# Mutating a minibinder against a polyketide cyclase

The starting design is a 68-residue, three-helix minibinder that sits on a largely hydrophobic patch of a polyketide cyclase from a BD1-7 clade bacterium.

Target sequence: MSFTIVHQTDLNCSAETLWNVLSDLEQYPQWNPFVEYCESTKKPGDPIKMKVRIFPMFAQPQTEVIKENEPLKKFSYCMKPLPLGLLSSYRYHQIDTLDDGTIHYTSSFELKGPFSHIVKALMGGLLKKGFTGMFEGATQRALNMAAK

Starting binder: QDLSGFISREEFERFAEAVAELAEETGQEDFFNQFARALYEKAFEDPEEGARLLRLFLEEVDEYARRR

The predicted pose of the binder on its target:
């Protein structure tokens, strides 16, 4: 049982430009309507501490674990899984450099396990709105930086 | 007490106990607090759907307990 939200687009910017947006966690409050606070060393295995605005009224604390940090390519994290596969998550950003030096950006979020369809029914629309806002915020900031 | 006309007091008490137990057992208090809040808001907004999801959660908890 799984629930997945994916956004992707080609962007007329360098991998370095988008990577700087995604990896500069201290600047998230300036562009990210979904993850309003973010703190991590970004080393695999270390925590990533966030405040996430799933519900419009407030942002809630959420700590996850960094999985991949591959500069200019991939940045990912996941929740600590619930036992016996009851619920697990995987969140990643992936940047693929195209032949002309522009990029293809993929933003993905997945929940797995029997609880995933309950979470989908409870807050799937809010999660989709949040991840859409984050995707659009990141791409717009990257394009603005590239135009400078 | 039937809290919404769709959920018995007994069912609601089972839900609250299961949430508290899973939160303590897993150490995932933030997730389960958020989950319970989401269910309460759904039950207020759409009581029939809230009851359905509460019962589905209890079924998954029972299945988890059988495998544990």
């Amino acid at each position: 049982m799984s629930f997945t939200i994916v956004h992707q687009t080609d962007l007329n910017c360098s991998a370095e430009t988008l990577w700087n947006v995604l990896s500069d966690l201290e600047q998230y409050p300036q562009w990210n309507p979904f993850v309003e606070y973010c703190e991590s060393t970004k080393k695999p295995g270390d925590p990533i501490k966030m405040k996430v605005r799933i519900f419009p009224m407030f942002a809630q604390p959420q700590t996850e674990v960094i999985k991949e940090n591959e500069p200019l390519k991939k940045f990912s994290y996941c929740m600590k899984p619930l036992p016996l596969g009851l619920l697990s998550s995987y969140r990643y950003h992936q940047i693929d450099t195209l032949d002309d030096g522009t990029i293809h950006y993929t933003s993905s979020f997945e929940l797995k396990g029997p609880f995933s369809h309950i979470v989908k029914a409870l807050m799937g629309g809010l999660l989709k709105k949040g991840f859409t806002g984050m995707f659009e915020g990141a791409t717009q900031r990257a394009l603005n930086m590239a135009a400078k | 007490q039937d809290l919404s006309g769709f959920i018995s007091r007994e069912e609601f008490e089972r839900f609250a106990e299961a949430v508290a137990e899973l939160a303590e057992e897993t150490g995932q208090e933030d997730f389960f607090n958020q989950f319970a809040r989401a269910l309460y808001e759904k039950a207020f907004e759409d009581p029939e759907e809230g009851a359905r999801l509460l019962r589905l959660f209890l079924e998954e908890v029972d299945e988890y307990a059988r495998r544990r």

The binder's second and third helices cover a target helix spanning P114 to L122. Binder residues F31, F32, F35 and F57 all meet this helix, while T26, Q28 and Y64 reach the target loop running from K80 to L87. Along another edge, the second helix passes the target's F55, F58 and Q60.

Every structure and binding outcome here is a computer prediction, with nothing measured in the lab. Each mutant is made from the template, the best design so far, and its mutations are kept only if predicted binding improves.

## L to I at position 39

Binder L39, in the second helix, rests against target L122. Think of isoleucine here as a downgrade to predicted binding. It still touches L122, but the hydrogen bond between binder Q34 and target Q60 disappears. Branching closer to the backbone may shift how the helix sits.

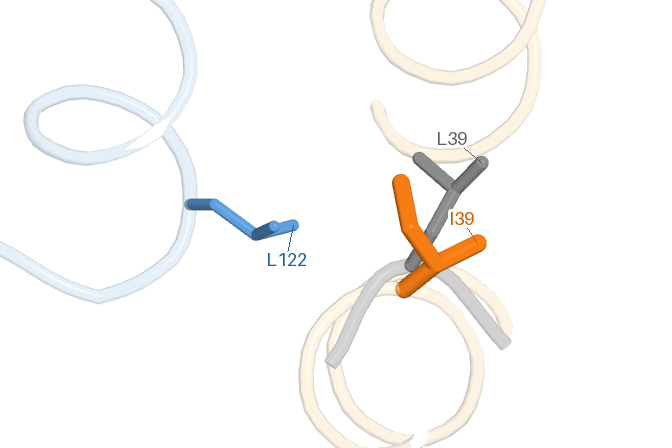
L to I at position 39 beside target L122, with the old side chain gray, the new one orange and the target blue. Dashes in these pictures mark polar contacts in a single prediction; only those that persist from model to model count as bonds in the text.

## E to R at position 24, L to E at 56, E to I at 60

Binder E24 has no steady target contact, L56 touches target H117 and I118, and E60 lies against target P114 and F115. The combination is predicted to be favorable for binding, and it becomes the template.

R24 stays off the target, E56 keeps only I118, and I60 meets the same pair as before. Binder Q34 loses its hydrogen bond to target Q60, so that bond seems dispensable. Replacing a charge with hydrocarbon beside two nonpolar rings plausibly helps, though no mutation can take the credit alone.

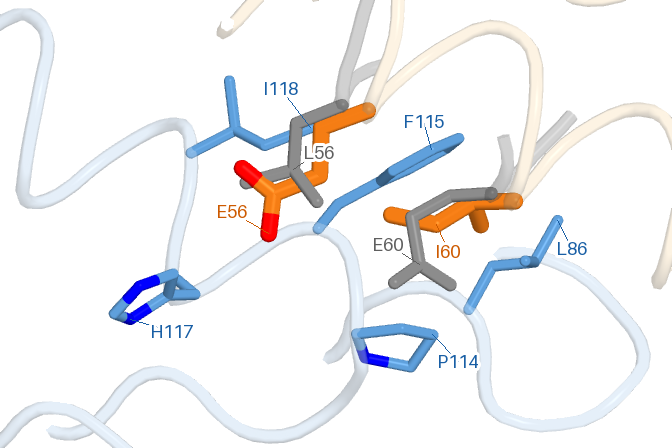
E to I at position 60 and L to E at 56, near target P114, F115, H117 and I118.

## L to D at position 53

Binder L53, in the third helix, nestles against target A121 and L122. I'd call aspartate a predicted loser for binding. It keeps L122 but gives up A121, and new contacts from binder R37, A38 and K42 do not compensate. A short, charged side chain probably covers this nonpolar spot poorly.

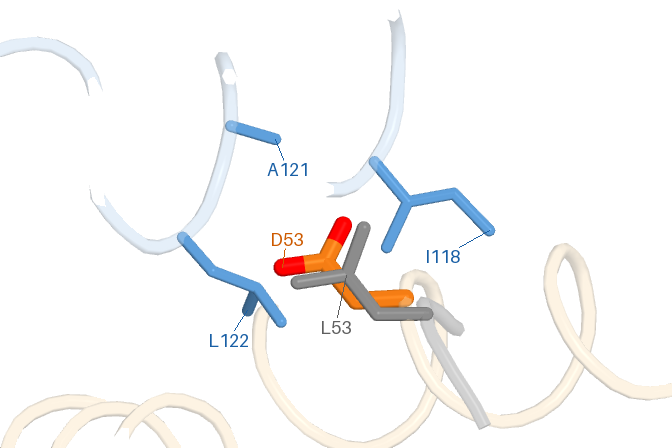
L to D at position 53, with target I118, A121 and L122.

## D to F at position 30

Binder D30, early in the second helix, touches P61 on a target strand. Phenylalanine leaves the design a weaker binder in the prediction. The ring reaches both target Q60 and P61, but it may remain too exposed to water at this edge to be worth losing the aspartate.

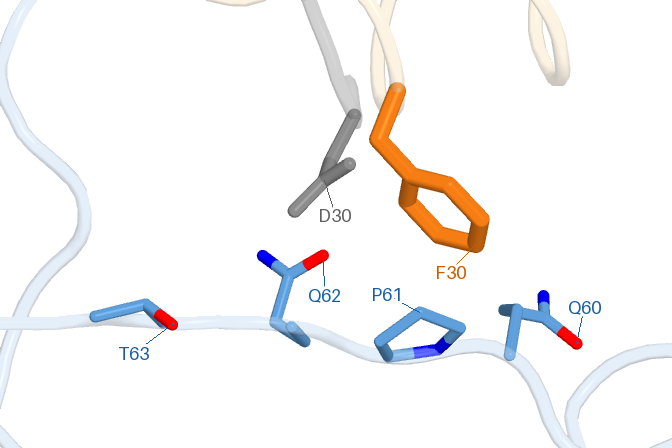
D to F at position 30, alongside target Q60, P61, Q62 and T63.

## L to F at position 54

Binder L54 sits in the third helix with no lasting target contact. The expected effect of phenylalanine on affinity is detrimental. It also stays clear of the target, while binder R67 picks up target L84. These contacts do not explain the decline.

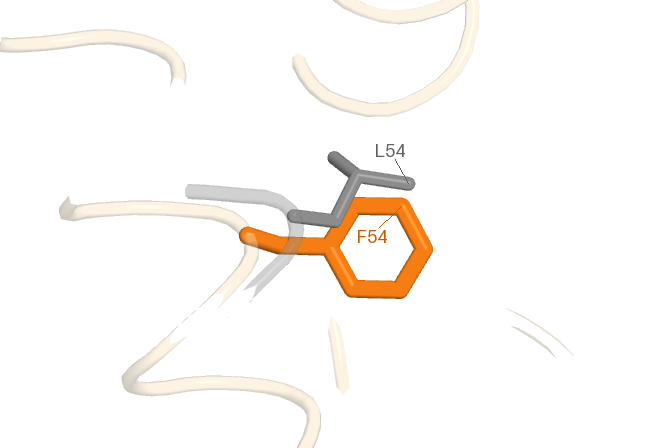
L to F at position 54, with no target residue close enough to show.

## R to M at position 37

Binder R37, in the second helix, leans on F58 in a target loop. Think of methionine as neutral for modelled binding. It keeps that contact, which suggests that a long, flexible side chain serves here with or without a charge. The template retains arginine.

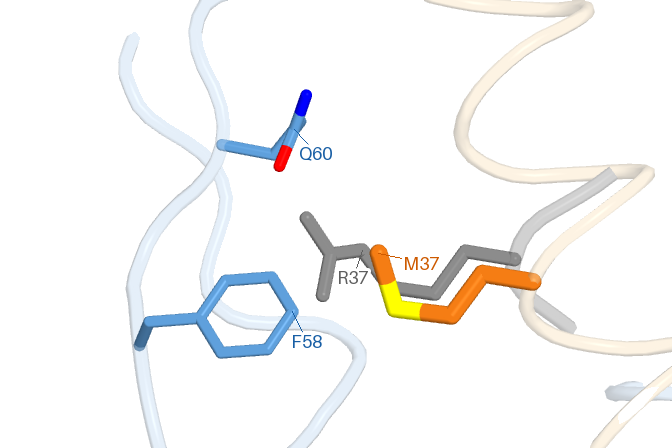
R to M at position 37, near target F58 and Q60.

## Q to V at position 34, K to R at 42, E to S at 56

Binder Q34, K42 and E56 touch target Q60, L122 and I118, respectively. Together, the mutations are neutral for predicted binding, and none is kept.

All three contacts survive. V34 adds target F55 and M123, R42 hydrogen bonds to the backbone of target A121, and binder R37 also reaches F55. The gains may be too small to matter, or may be offset by serine's weak tendency to form helices.

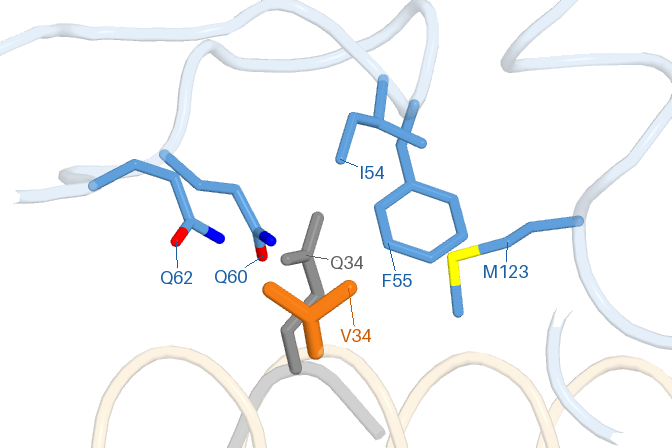
Q to V at position 34, among target I54, F55, Q60, Q62 and M123.

## F to H at position 35

Binder F35 lies at the center of the interface, against target I118, V119 and L122. I'd call histidine a loser for computed binding. It touches target V119 and M123 but lets go of I118 and L122, and the contacts of binder F31 and F57 shift too. A smaller, polar ring is probably a poor match for this greasy surface.

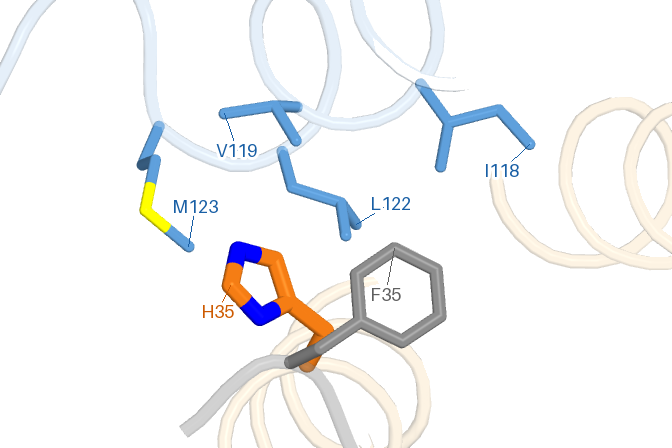
F to H at position 35, facing target I118, V119, L122 and M123.

## Q to K at position 28, E to D at 41, I to L at 60

Binder Q28, in a loop, hydrogen bonds to the backbone of target K80 and touches L82. E41 grazes target F55, and I60 covers target P114 and F115. This trio leaves the design a far weaker predicted binder.

K28 still touches K80 but loses both the hydrogen bond and L82. D41 remains marginal, and L60 adds target I118. The lost loop anchor is a reasonable suspect, although the other two mutations could share the blame.

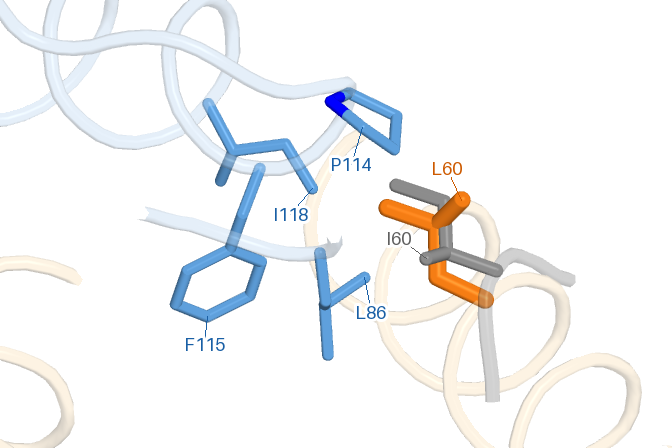
I to L at position 60, with target L86, P114, F115 and I118.

## L to M at position 53

The template's L53 contacts target A121 and L122. The computed effect of methionine on affinity is detrimental. Both contacts persist, and binder A38 gains target M123, so the contacts offer no clear explanation. Since aspartate also fares worse, leucine's compact, branched shape may matter along with its hydrophobicity.

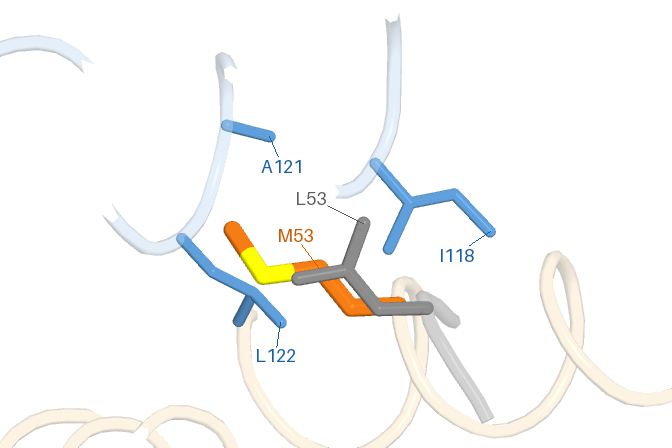
L to M at position 53, beside target I118, A121 and L122.

## F to Y at position 32

Binder F32, in the second helix, bridges the target's loop residue L82 and helix residue F115. Think of tyrosine as a major downgrade to predicted binding. It holds L82 but loses F115. The added hydroxyl may be hard to accommodate between nonpolar neighbors, pushing the ring out of place.

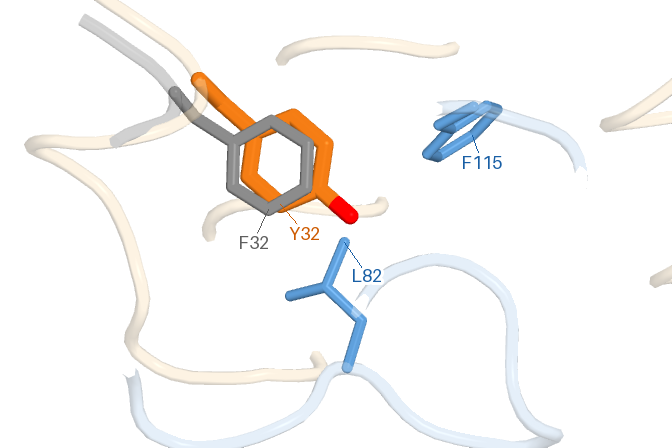
F to Y at position 32, with target L82 and F115.

## F to Y at position 35

Binder F35 presses against target I118, V119 and L122. Tyrosine is strongly unfavorable for modelled binding. All three contacts remain, and binder R67 even gains target L84. The likely cost is burying a polar group, which would also fit the histidine result.

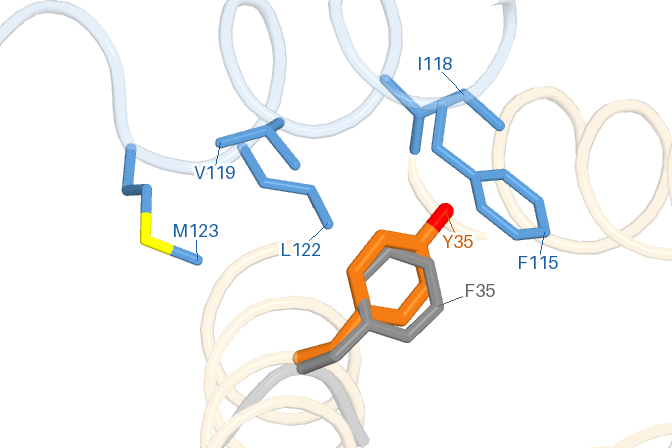
F to Y at position 35, among target F115, I118, V119, L122 and M123.

## K to R at position 42

Binder K42, late in the second helix, lies along target L122. I'd call arginine on its own neutral for predicted binding, so lysine stays. R42 keeps L122 and again hydrogen bonds to the backbone of target A121. That bond may simply replace one with water, for little net gain.

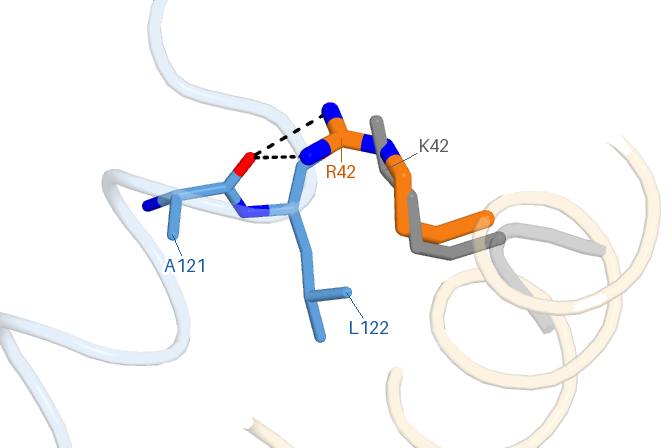
K to R at position 42, next to target A121 and L122.

## A to L at position 38, E to Q at 56, F to Y at 57

Binder A38 touches target L122 from the second helix, while E56 and F57 meet target I118 and F115 from the third. These mutations leave the design a much weaker binder in the model.

L38 adds target F55 and M123, Q56 keeps I118, and Y57 adds I118. Binder Q34 regains its bond to target Q60, but binder F31 and R37 lose target V119 and F58, respectively. Extra bulk at 38 could wedge the helix away, or the hydroxyl at 57 could be costly to bury.

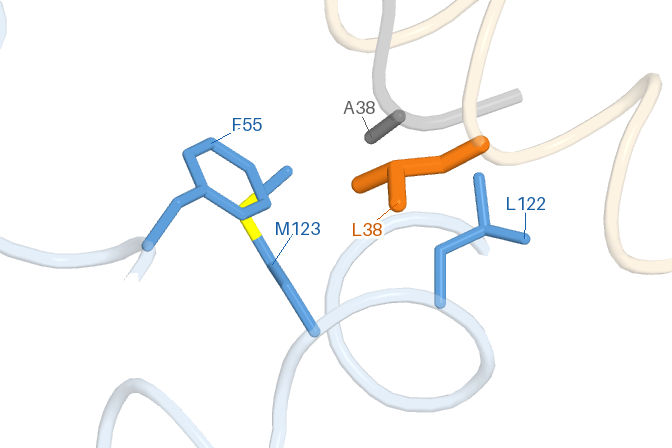
A to L at position 38, near target F55, L122 and M123.

## F to L at position 35, A to I at 38, I to L at 60

Binder F35 covers target I118, V119 and L122, A38 touches L122, and I60 meets P114 and F115. The expected effect on affinity is severely detrimental.

L35 only brushes I118 and L122. I38 adds target F55 and M123, L60 keeps the same partners, and binder F57 gains I118. Thinner packing at the center and crowding at 38 are both plausible causes, and leucine at 60 cannot be cleared either.

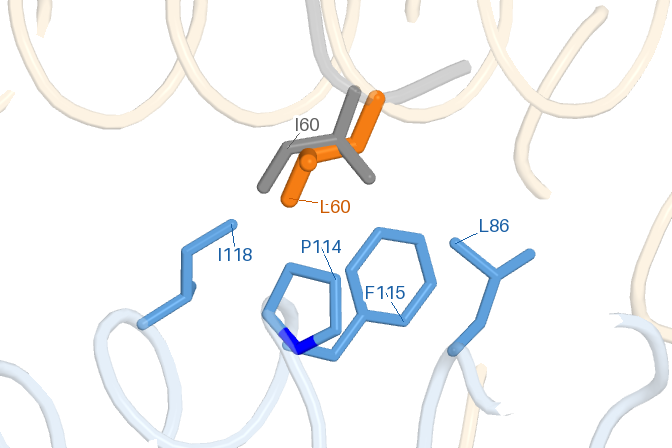
I to L at position 60, shown with target L86, P114, F115 and I118.

## A to R at position 38, L to Y at 53, R to K at 68

Binder A38 contacts target L122, L53 contacts A121 and L122, and the terminal R68 skims target L84. Think of this set as a steep downgrade to computed binding.

R38 adds target F55, M123 and a hydrogen bond to the L122 backbone. Y53 keeps both partners, and K68 has no steady contact. Two larger side chains around L122 may overcrowd it, though their effects cannot be separated.

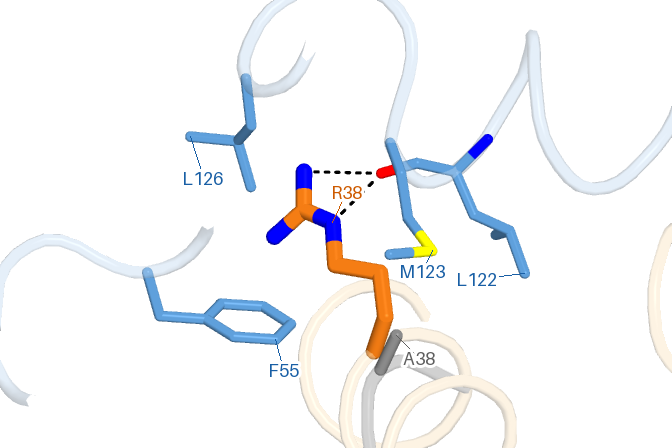
A to R at position 38, with target F55, L122, M123 and L126.

## E to R at position 17

Binder E17, in the first helix, makes no consistent contact with the target. Reversing its charge is neutral for predicted binding, and glutamate stays. Arginine finds no target partner either, which probably explains the indifference.

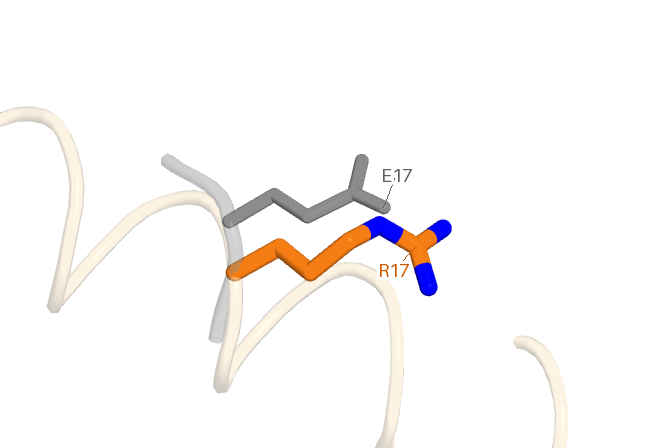
E to R at position 17, with no target residue near enough to draw.

## Q to L at position 34

In the template, binder Q34 touches target Q60 without a hydrogen bond. I'd call leucine a predicted winner for binding, and this mutant becomes the template.

L34 keeps Q60 and adds target I54, F55 and M123, while binder R37 gains F55. Leucine appears to fill a hydrophobic corner that glutamine leaves unused. The shorter valine does not reach I54, which may help explain its neutral result, although it comes with two other mutations.

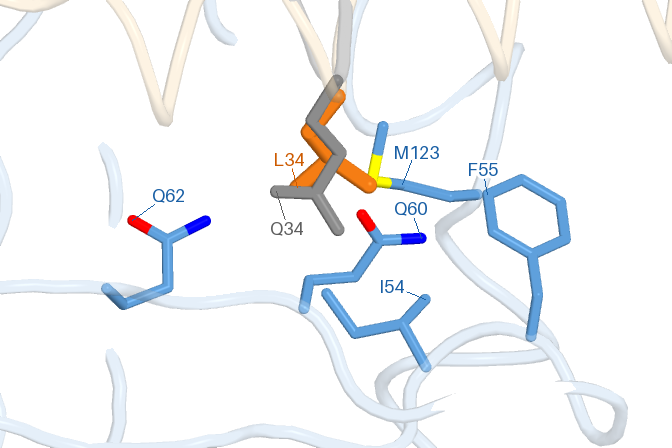
Q to L at position 34, among target I54, F55, Q60, Q62 and M123.

## The best design

The best design carries E to R at position 24, Q to L at 34, L to E at 56 and E to I at 60. It is predicted to bind better than the starting design, and its interface is modelled with confidence.

Final binder: QDLSGFISREEFERFAEAVAELARETGQEDFFNLFARALYEKAFEDPEEGARLLREFLEIVDEYARRR

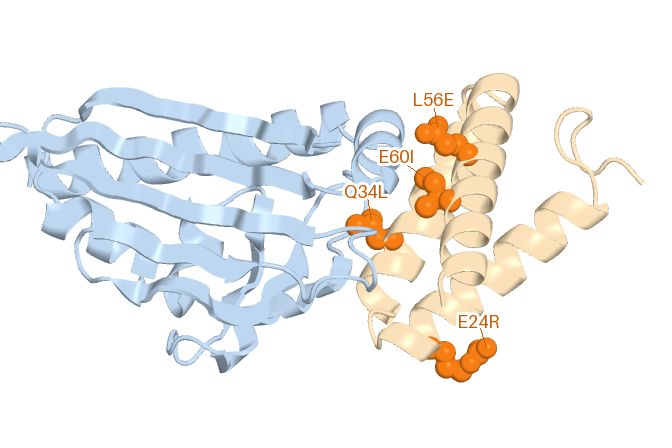
The final complex, with the target pale blue, the binder pale orange and the side chains that differ from the start as orange spheres.

## What this target wants

The predictions favor closely fitted hydrophobic side chains around the target's P114 to L122 helix. Binder positions 32 and 35 do best with phenylalanine, and even one added hydroxyl is very costly. Positions 39 and 53 prefer leucine to the substitutes tried, and leucine at 34 extends the interface to target I54, F55 and M123.

With less certainty, because they change only in combinations, the predictions also favor isoleucine at binder position 60, a small alanine at 38, phenylalanine at 57 and a glutamine at 28 that bonds to the target backbone. Binder positions 17, 37 and 42 tolerate the alternatives tried.

The changes to avoid are polar groups in the hydrophobic center, aromatic rings at binder positions 30 and 54, and probably bulk at 38. Extra contacts alone are a poor guide, since several mutants gain them while their predicted binding stays level or falls.